Interviewer: The target is a MarR family winged helix-turn-helix transcriptional regulator from an unclassified Micromonospora.

Target sequence: MPTPEPQRPGFVLPLLLLAGFRTLIDDLHAELARQGHAELRPLHGFVLQAVGADGTTASELGNRLGVSKQAAGKTVDRLVALGYLERADDSRDARRKLVRLTPRGLDGLRRSAVVFDELRQRWTETLGADRVASIEDDLRAVTPANWFRLDIPGWFSG

Starting minibinder, 94 residues: SALREYADDLIEIADEGIENDEEPSDTWSEILDAFEEFLEENPGLKEQAGVILIFVLMYVIGVMEFGEEDDEELIEKIREEAMERVEKVLEENE

Structure prediction before any mutation:
């Protein structure tokens, strides 16, 4: 941030947050494409993360992401078709149908984590490690505990 | 009004970017260019133009980055929510 200046309009804060998001997401997906994951969209990364190493049901996935079971199911179908997810029976309860990461899904998540670490490091080189950590802490302090949901129409609810 | 024409222009850019399957960053840049151009001609409307910009950018991100491509009902719902917010800003200015 530059030296003190006239009062900023209130919209500047959300605009800068959106711009920061766009910068990180553009860089992530450019690199993932080079690494063989050109078909992953930002939506897909959040879904794969929410499925996790142990897998989940479509209903539980919808709950975690804040969307209906039907909406979660559509995204799962897409990711199954792309080879990132598979459906399987729960080894502990055969009547329970799980959604699990494939090896390609695990690879996509692992590569995403590495790329995000590299992007964070570049911000650290520009801003300093203490400032990046402060940005993260301050954002956590002003956002709700379940800060990310894919109920996109709800983003417009105040 | 100038603000309403601006809002209509931003929505049209977003709609065309979505319909034409543009790169999200290209659609984003077009919207920002229209915002900057509007401010040069209408500096007294900076606050209102900025709020409208935020809602249109949320619409673009919600659909182009986080929406399902084949979920027309969801896409229309996101658009309707964004337009409701934009219309509120226009009404308060009028």
């Amino acid at each position: 941030m530059p030296t003190p200046e006239p009062q900023r309009p209130g919209f500047v804060l959300p605009l800068l947050l959106l711009a920061g998001f766009r910068t990180l997401i553009d860089d992530l997906h450019a690199e993932l494409a080079r690494q063989g994951h050109a078909e992953l969209r930002p939506l897909h990364g959040f879904v794969l993360q929410a499925v996790g190493a142990d897998g989940t049901t479509a209903s539980e996935l919808g709950n975690r992401l804040g969307v209906s079971k039907q909406a979660a199911g559509k995204t799962v179908d897409r990711l199954v078709a792309l080879g990132y997810l598979e459906r399987a029976d729960d080894s502990r309860d055969a009547r329970r149908k799980l959604v699990r990461l494939t090896p390609r899904g695990l690879d996509g998540l692992r590569r995403s984590a590495v790329v995000f670490d590299e992007l964070r490091q570049r911000w650290t080189e520009t801003l300093g490690a203490d400032r990046v950590a402060s940005i993260e802490d301050d954002l956590r302090a002003v956002t709700p505990a379940n800060w990310f949901r894919l109920d996109i129409p709800g983003w417009f609810s105040g | 009004s100038a603000l309403r024409e601006y809002a209509d222009d931003l929505i049209e850019i977003a709609d065309e970017g979505i319909e034409n399957d543009e790169e999200p960053s290209d659609t984003w840049s077009e919207i920002l260019d229209a915002f900057e151009e509007f401010l040069e001609e209408n500096p007294g409307l900076k606050e209102q133009a900025g709020v409208i910009l935020i809602f249109v950018l949320m619409y673009v991100i919600g659909v182009m980055e986080f929406g399902e491509e084949d979920d027309e009902e969801l896409i229309e719902k996101i658009r309707e929510e964004a337009m409701e917010r934009v219309e509120k800003v226009l009404e308060e200015n009028e």

How does it sit?

Designer: Every structure and effect here is predicted, and none comes from a binding measurement. Binder helices 2 and 3 cover the target's Phe11, Leu15 and Leu18. The end of helix 3 and the following loop meet target Arg22, Arg41 and Leu43, while helix 4 lies against target Pro153 and Phe156.

Interviewer: Binder Ile54, in helix 3, rests on target Pro14 and Leu15. Is I54V likely to strengthen binding?

Designer: No, it is probably neutral. Valine reaches both residues, so the extra carbon seems dispensable. Binder Glu69 also loses its salt bridge to target Arg78, at no apparent cost. The starting design remains the parent.

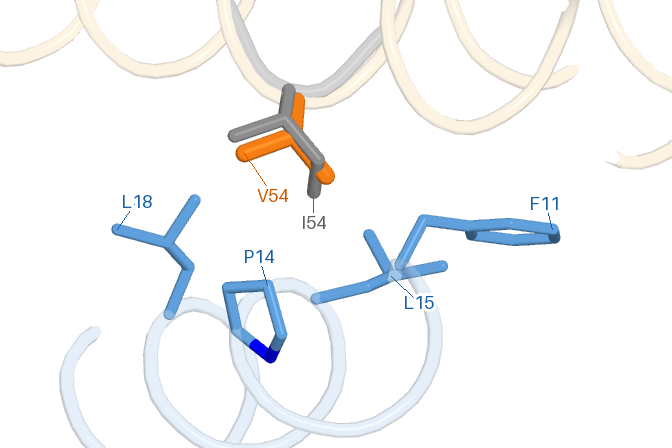
I54V beside target Pro14 and Leu15, with the old side chain gray, the new one orange and target residues blue. In every panel, a dashed line is a polar contact in that particular model; the text follows the consensus of the predictions, so the two can differ.

Interviewer: Binder loop residue Glu68 hydrogen-bonds to target Thr75, and Glu81 in helix 4 touches target Pro153 and Phe156. Is the E68T, E81F mutant likely to gain or lose affinity?

Designer: Likely to lose a great deal. Thr68 touches target Leu43 in place of Thr75, and Phe81 leaves Pro153 for Ser157 while keeping Phe156. The missing hydrogen bond or the bulky ring could be responsible.

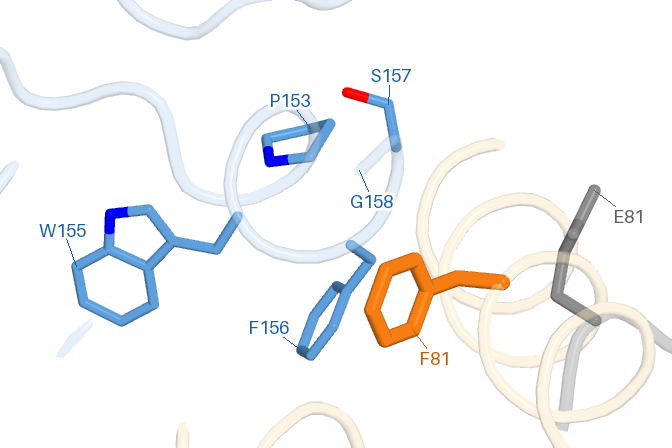
E81F with target Pro153, Trp155, Phe156 and Ser157.

Interviewer: How would E81A alone, at that same contact with target Pro153 and Phe156, change the interaction?

Designer: It likely wouldn't, and the parent stays. Alanine still touches both, which suggests that this contact needs neither the charge nor the length of glutamate.

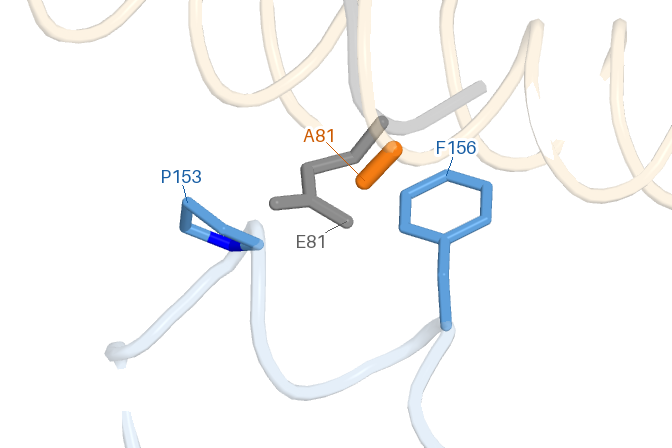
E81A with target Pro153 and Phe156.

Interviewer: Binder Leu53 in helix 3 sits on target Leu15, and loop residue Glu69 pairs with target Arg78. Your call on L53N with E69K: keep, cut, or indifferent?

Designer: Cut; predicted binding worsens. Both new residues only graze those partners. Asparagine is a poor match for a greasy leucine, and lysine brings positive charge near an arginine. Either may contribute, although I54V tolerates losing that salt bridge.

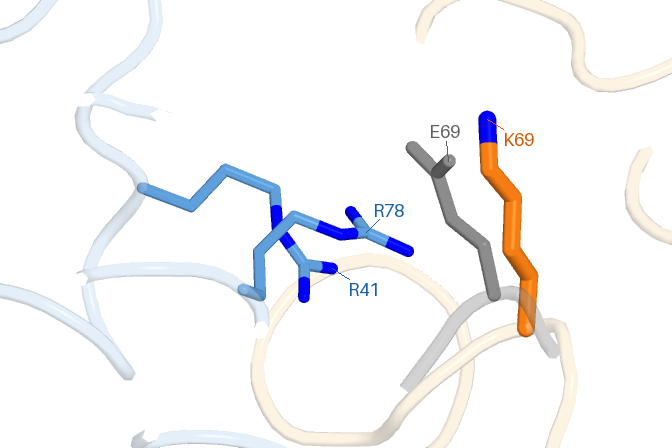
E69K with target Arg41 and Arg78.

Interviewer: In binder helix 2, Pro24 and Ser25 skim target Arg22, and Ser25 also brushes Asp26. Is P24A with S25W better, worse, or a tie?

Designer: Worse, in the predictions. Ala24 stays peripheral and Trp25 settles against Arg22. However, binder Glu65 loses its backbone hydrogen bond to target Leu43, and binder Glu68 its bond to target Thr75. The added bulk may nudge that region out of place.

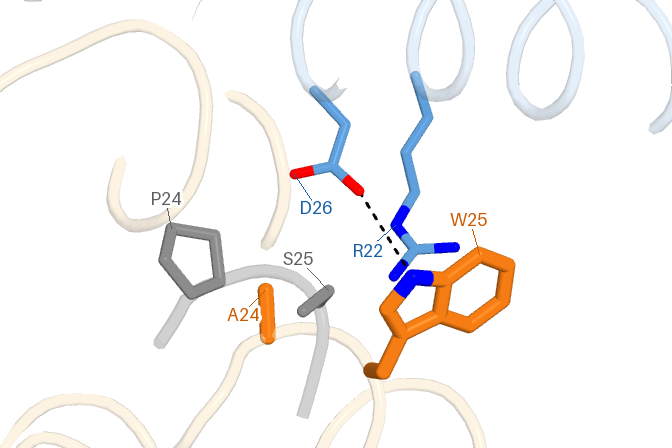
S25W and P24A with target Arg22 and Asp26.

Interviewer: In binder helix 3, Gly50 hardly reaches target Phe11, and Met64 hydrogen-bonds through its backbone to target Arg41. Is G50V with M64E likely to strengthen binding?

Designer: No, it probably weakens it severely. The mutant has no reliable bound arrangement, so there are no new contacts to interpret. Valine might crowd a space that only glycine fits, but I can't separate that from the added charge.

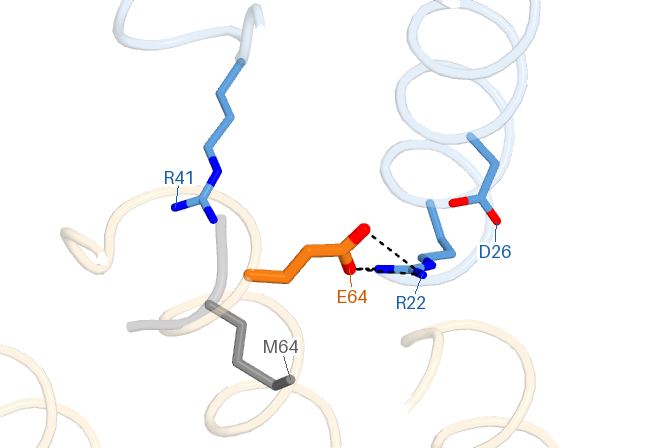
M64E with target Arg22, Asp26 and Arg41.

Interviewer: Binder Phe66, ending helix 3, nestles among target Phe21, Pro42, Leu43, Phe46, Phe148, Leu150, Ile152 and Trp155. Leu74 in binder helix 4 touches target Pro153. Should F66A with L74K gain or lose affinity?

Designer: It likely loses heavily, and its placement on the target becomes uncertain. Alanine would leave that hydrophobic pocket largely empty, while lysine puts charge at a nonpolar contact. Both are plausible causes.

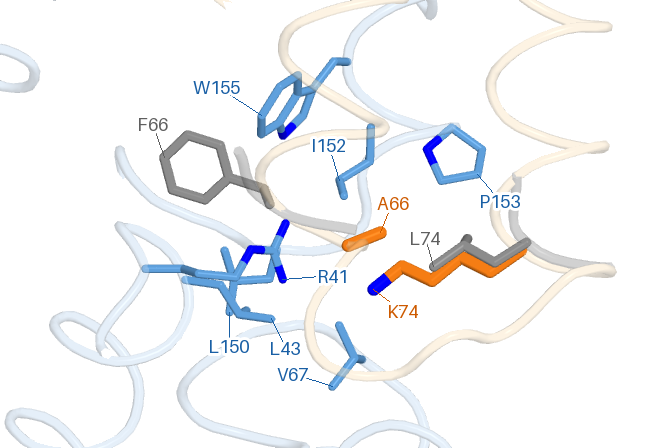
F66A and L74K, laid onto the parent's pose, with target Leu43, Leu150, Ile152, Pro153 and Trp155.

Interviewer: Glu47 in binder helix 3 leans on target Pro9. How would E47I change the interaction?

Designer: It likely wouldn't change it. Isoleucine keeps the Pro9 contact, so extra hydrophobicity seems to buy nothing beside this target loop. The parent is unchanged.

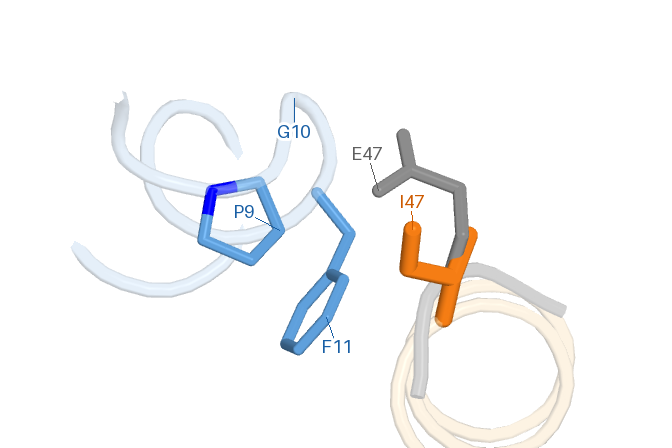
E47I with target Pro9, Gly10 and Phe11.

Interviewer: Ile61 in binder helix 3 lies against target Arg22. Keep, cut, or indifferent on I61Q?

Designer: Cut; modelled binding worsens. Glutamine touches target Phe21 and even hydrogen-bonds to Arg22. My inference is that the bond doesn't repay the cost of placing a polar amide among largely hydrophobic neighbours.

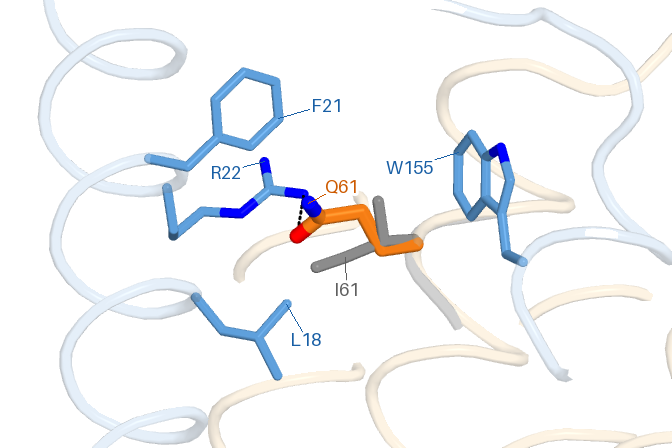
I61Q with target Leu18, Phe21, Arg22 and Trp155.

Interviewer: Binder loop residue Asp71 forms a salt bridge with target Lys74. Tag D71F: better, worse, or tie?

Designer: Much worse, as computed. The ring lies against Lys74 but cannot pair with its charge. Binder Glu65 also loses its backbone bonds to target Arg41 and Leu43, so the swap may unsettle the neighbouring stretch too.

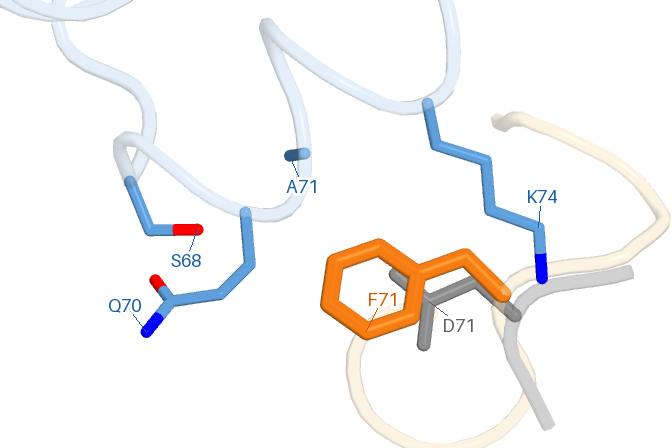
D71F with target Ser68, Gln70, Ala71 and Lys74.

Interviewer: Back to binder Pro24, which grazes target Arg22, and Ile61, which rests on it. Is P24D with I61P likely to strengthen binding?

Designer: No, it probably weakens it drastically, and no dependable complex emerges. Proline lacks the backbone NH that a helix needs, so it may distort helix 3. The share due to P24D is unknown.

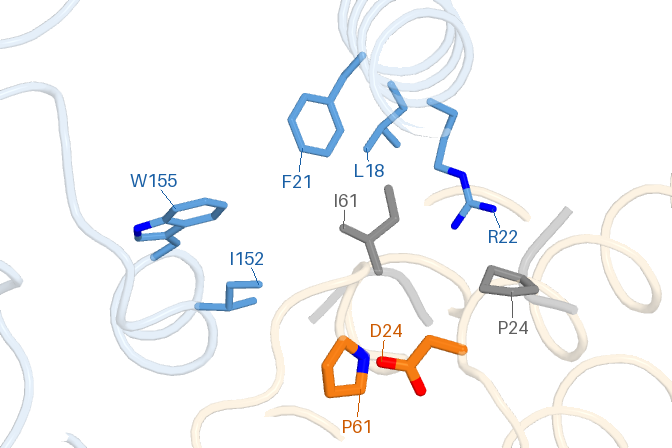
I61P and P24D with target Leu18, Phe21, Arg22 and Trp155.

Interviewer: In binder helix 3, Met58 touches target Trp155 and Phe156. Binder Glu65 salt-bridges to target Arg22, sits near the like-charged Asp26, touches Pro42 and makes backbone bonds to Arg41 and Leu43. Does M58F with E65N gain or lose affinity?

Designer: It is expected to lose a lot. Phe58 keeps Phe156 but trades Trp155 for Leu18. Asn65 retains Pro42 and Leu43, drops Arg41, and offers Arg22 only a neutral hydrogen bond. The lost charge or the rigid ring could explain it.

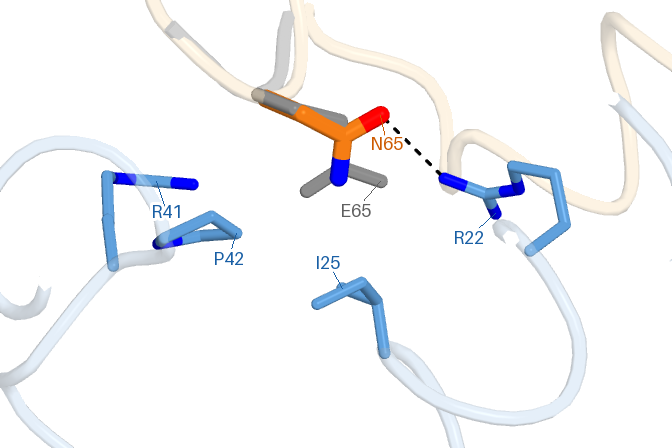
E65N with target Arg22, Ile25, Arg41 and Pro42.

Interviewer: Take binder Glu47, on target Pro9, and Glu65 again, between target Arg22 and Asp26. How would E47N with E65D change the interaction?

Designer: It would strengthen it, by prediction, and this mutant becomes the parent. Asn47 only brushes target Pro9 and Phe11. Asp65 keeps the Arg22 salt bridge and the Leu43 bond, adds target Phe21, and is no longer close to Asp26. Binder Ile61 gains target Phe21 and Trp155, and binder Val63 gains a backbone bond to target Arg41. The shorter acid may preserve attraction while easing repulsion, though neither edit is isolated.

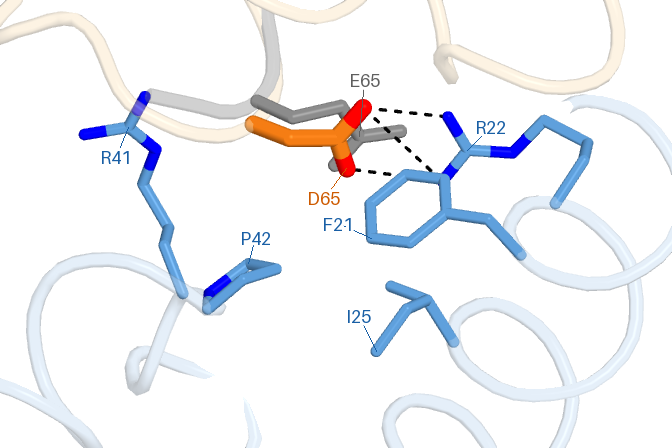
E65D with target Phe21, Arg22, Ile25, Arg41 and Pro42.

Interviewer: In this parent, binder Phe66 fills its hydrophobic pocket, and loop residue Asp70 pairs with target Arg78. What is your call on F66V with D70I?

Designer: Cut; predicted binding worsens. Val66 reaches target Leu43, Ile152 and Trp155 but loses Phe21, Pro42, Phe46 and Leu150. Ile70 makes no lasting contact, and the backbone bonds from binder Val63 and Asp65 disappear. An underfilled pocket would fit the F66A mutant too, but the lost salt bridge may also matter.

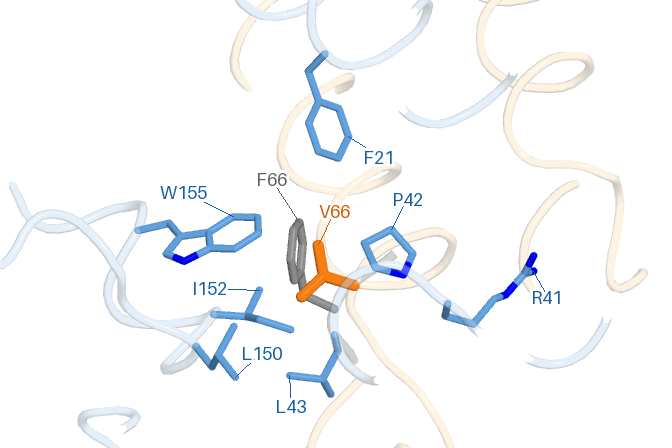
F66V with target Phe21, Pro42, Leu43, Ile152 and Trp155.

Interviewer: Binder Gly67 begins the loop and hydrogen-bonds through its backbone to target Arg41. Is G67V better, worse, or a tie?

Designer: Better, in the predictions, so it is carried forward. Valine keeps that bond. Next door, binder Glu68 gains contacts with target Leu43 and Lys74 and a hydrogen bond to His44, while binder Glu69 lets go of target Arg78. Valine is less flexible than glycine and may hold the loop in a useful shape.

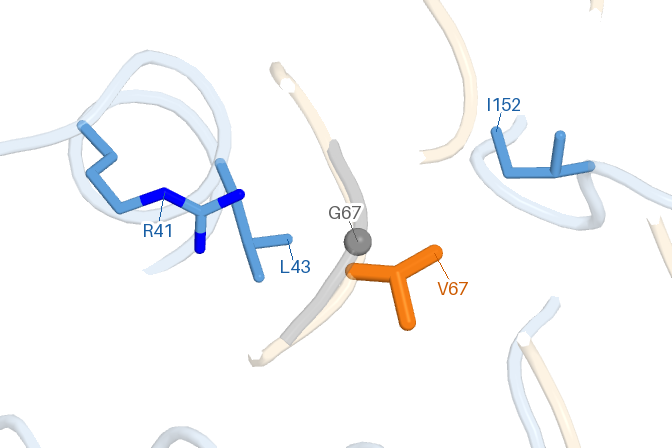
G67V with target Arg41, Leu43 and Ile152.

Interviewer: Which design is best overall?

Designer: The one carrying E47N, E65D and G67V. It is predicted to bind far better than the starting design, with a confidently modelled interface.

Final sequence: SALREYADDLIEIADEGIENDEEPSDTWSEILDAFEEFLEENPGLKNQAGVILIFVLMYVIGVMDFVEEDDEELIEKIREEAMERVEKVLEENE

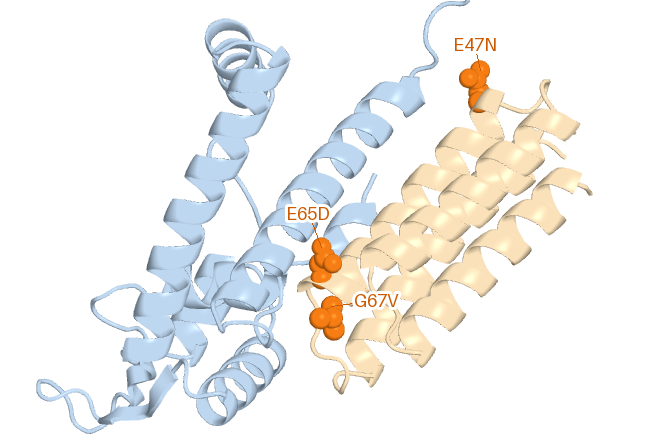
The final complex, with the target pale blue, the binder pale orange and the changed side chains as orange spheres.

Interviewer: What does this target want from a binder?

Designer: The predictions favor a hydrophobic core bordered by well-placed acids. On the binder, that means a large aromatic at 66 for the pocket around target Phe21, Leu43 and Trp155, and nonpolar, helix-compatible residues at 53, 58 and 61. Binder Trp28 and Phe35 cover the target helix that carries Phe11 and Leu18, while helix 4 covers target Pro153 and Phe156.

At the border, they favor a short acid at binder 65 for target Arg22, valine at 67 with backbone bonds to target Arg41 nearby, Glu68 reaching target Arg41, His44 and Thr75, and Asp71 beside target Lys74. Binder positions 47, 54 and 81 tolerate some substitution.

The clearest things to avoid are glutamine at 61 and phenylalanine at 71. Shrinking Phe66, removing the charge at 65, putting proline in helix 3 and adding bulk at 25 or 50 also look unfavorable, though that evidence comes only from paired edits.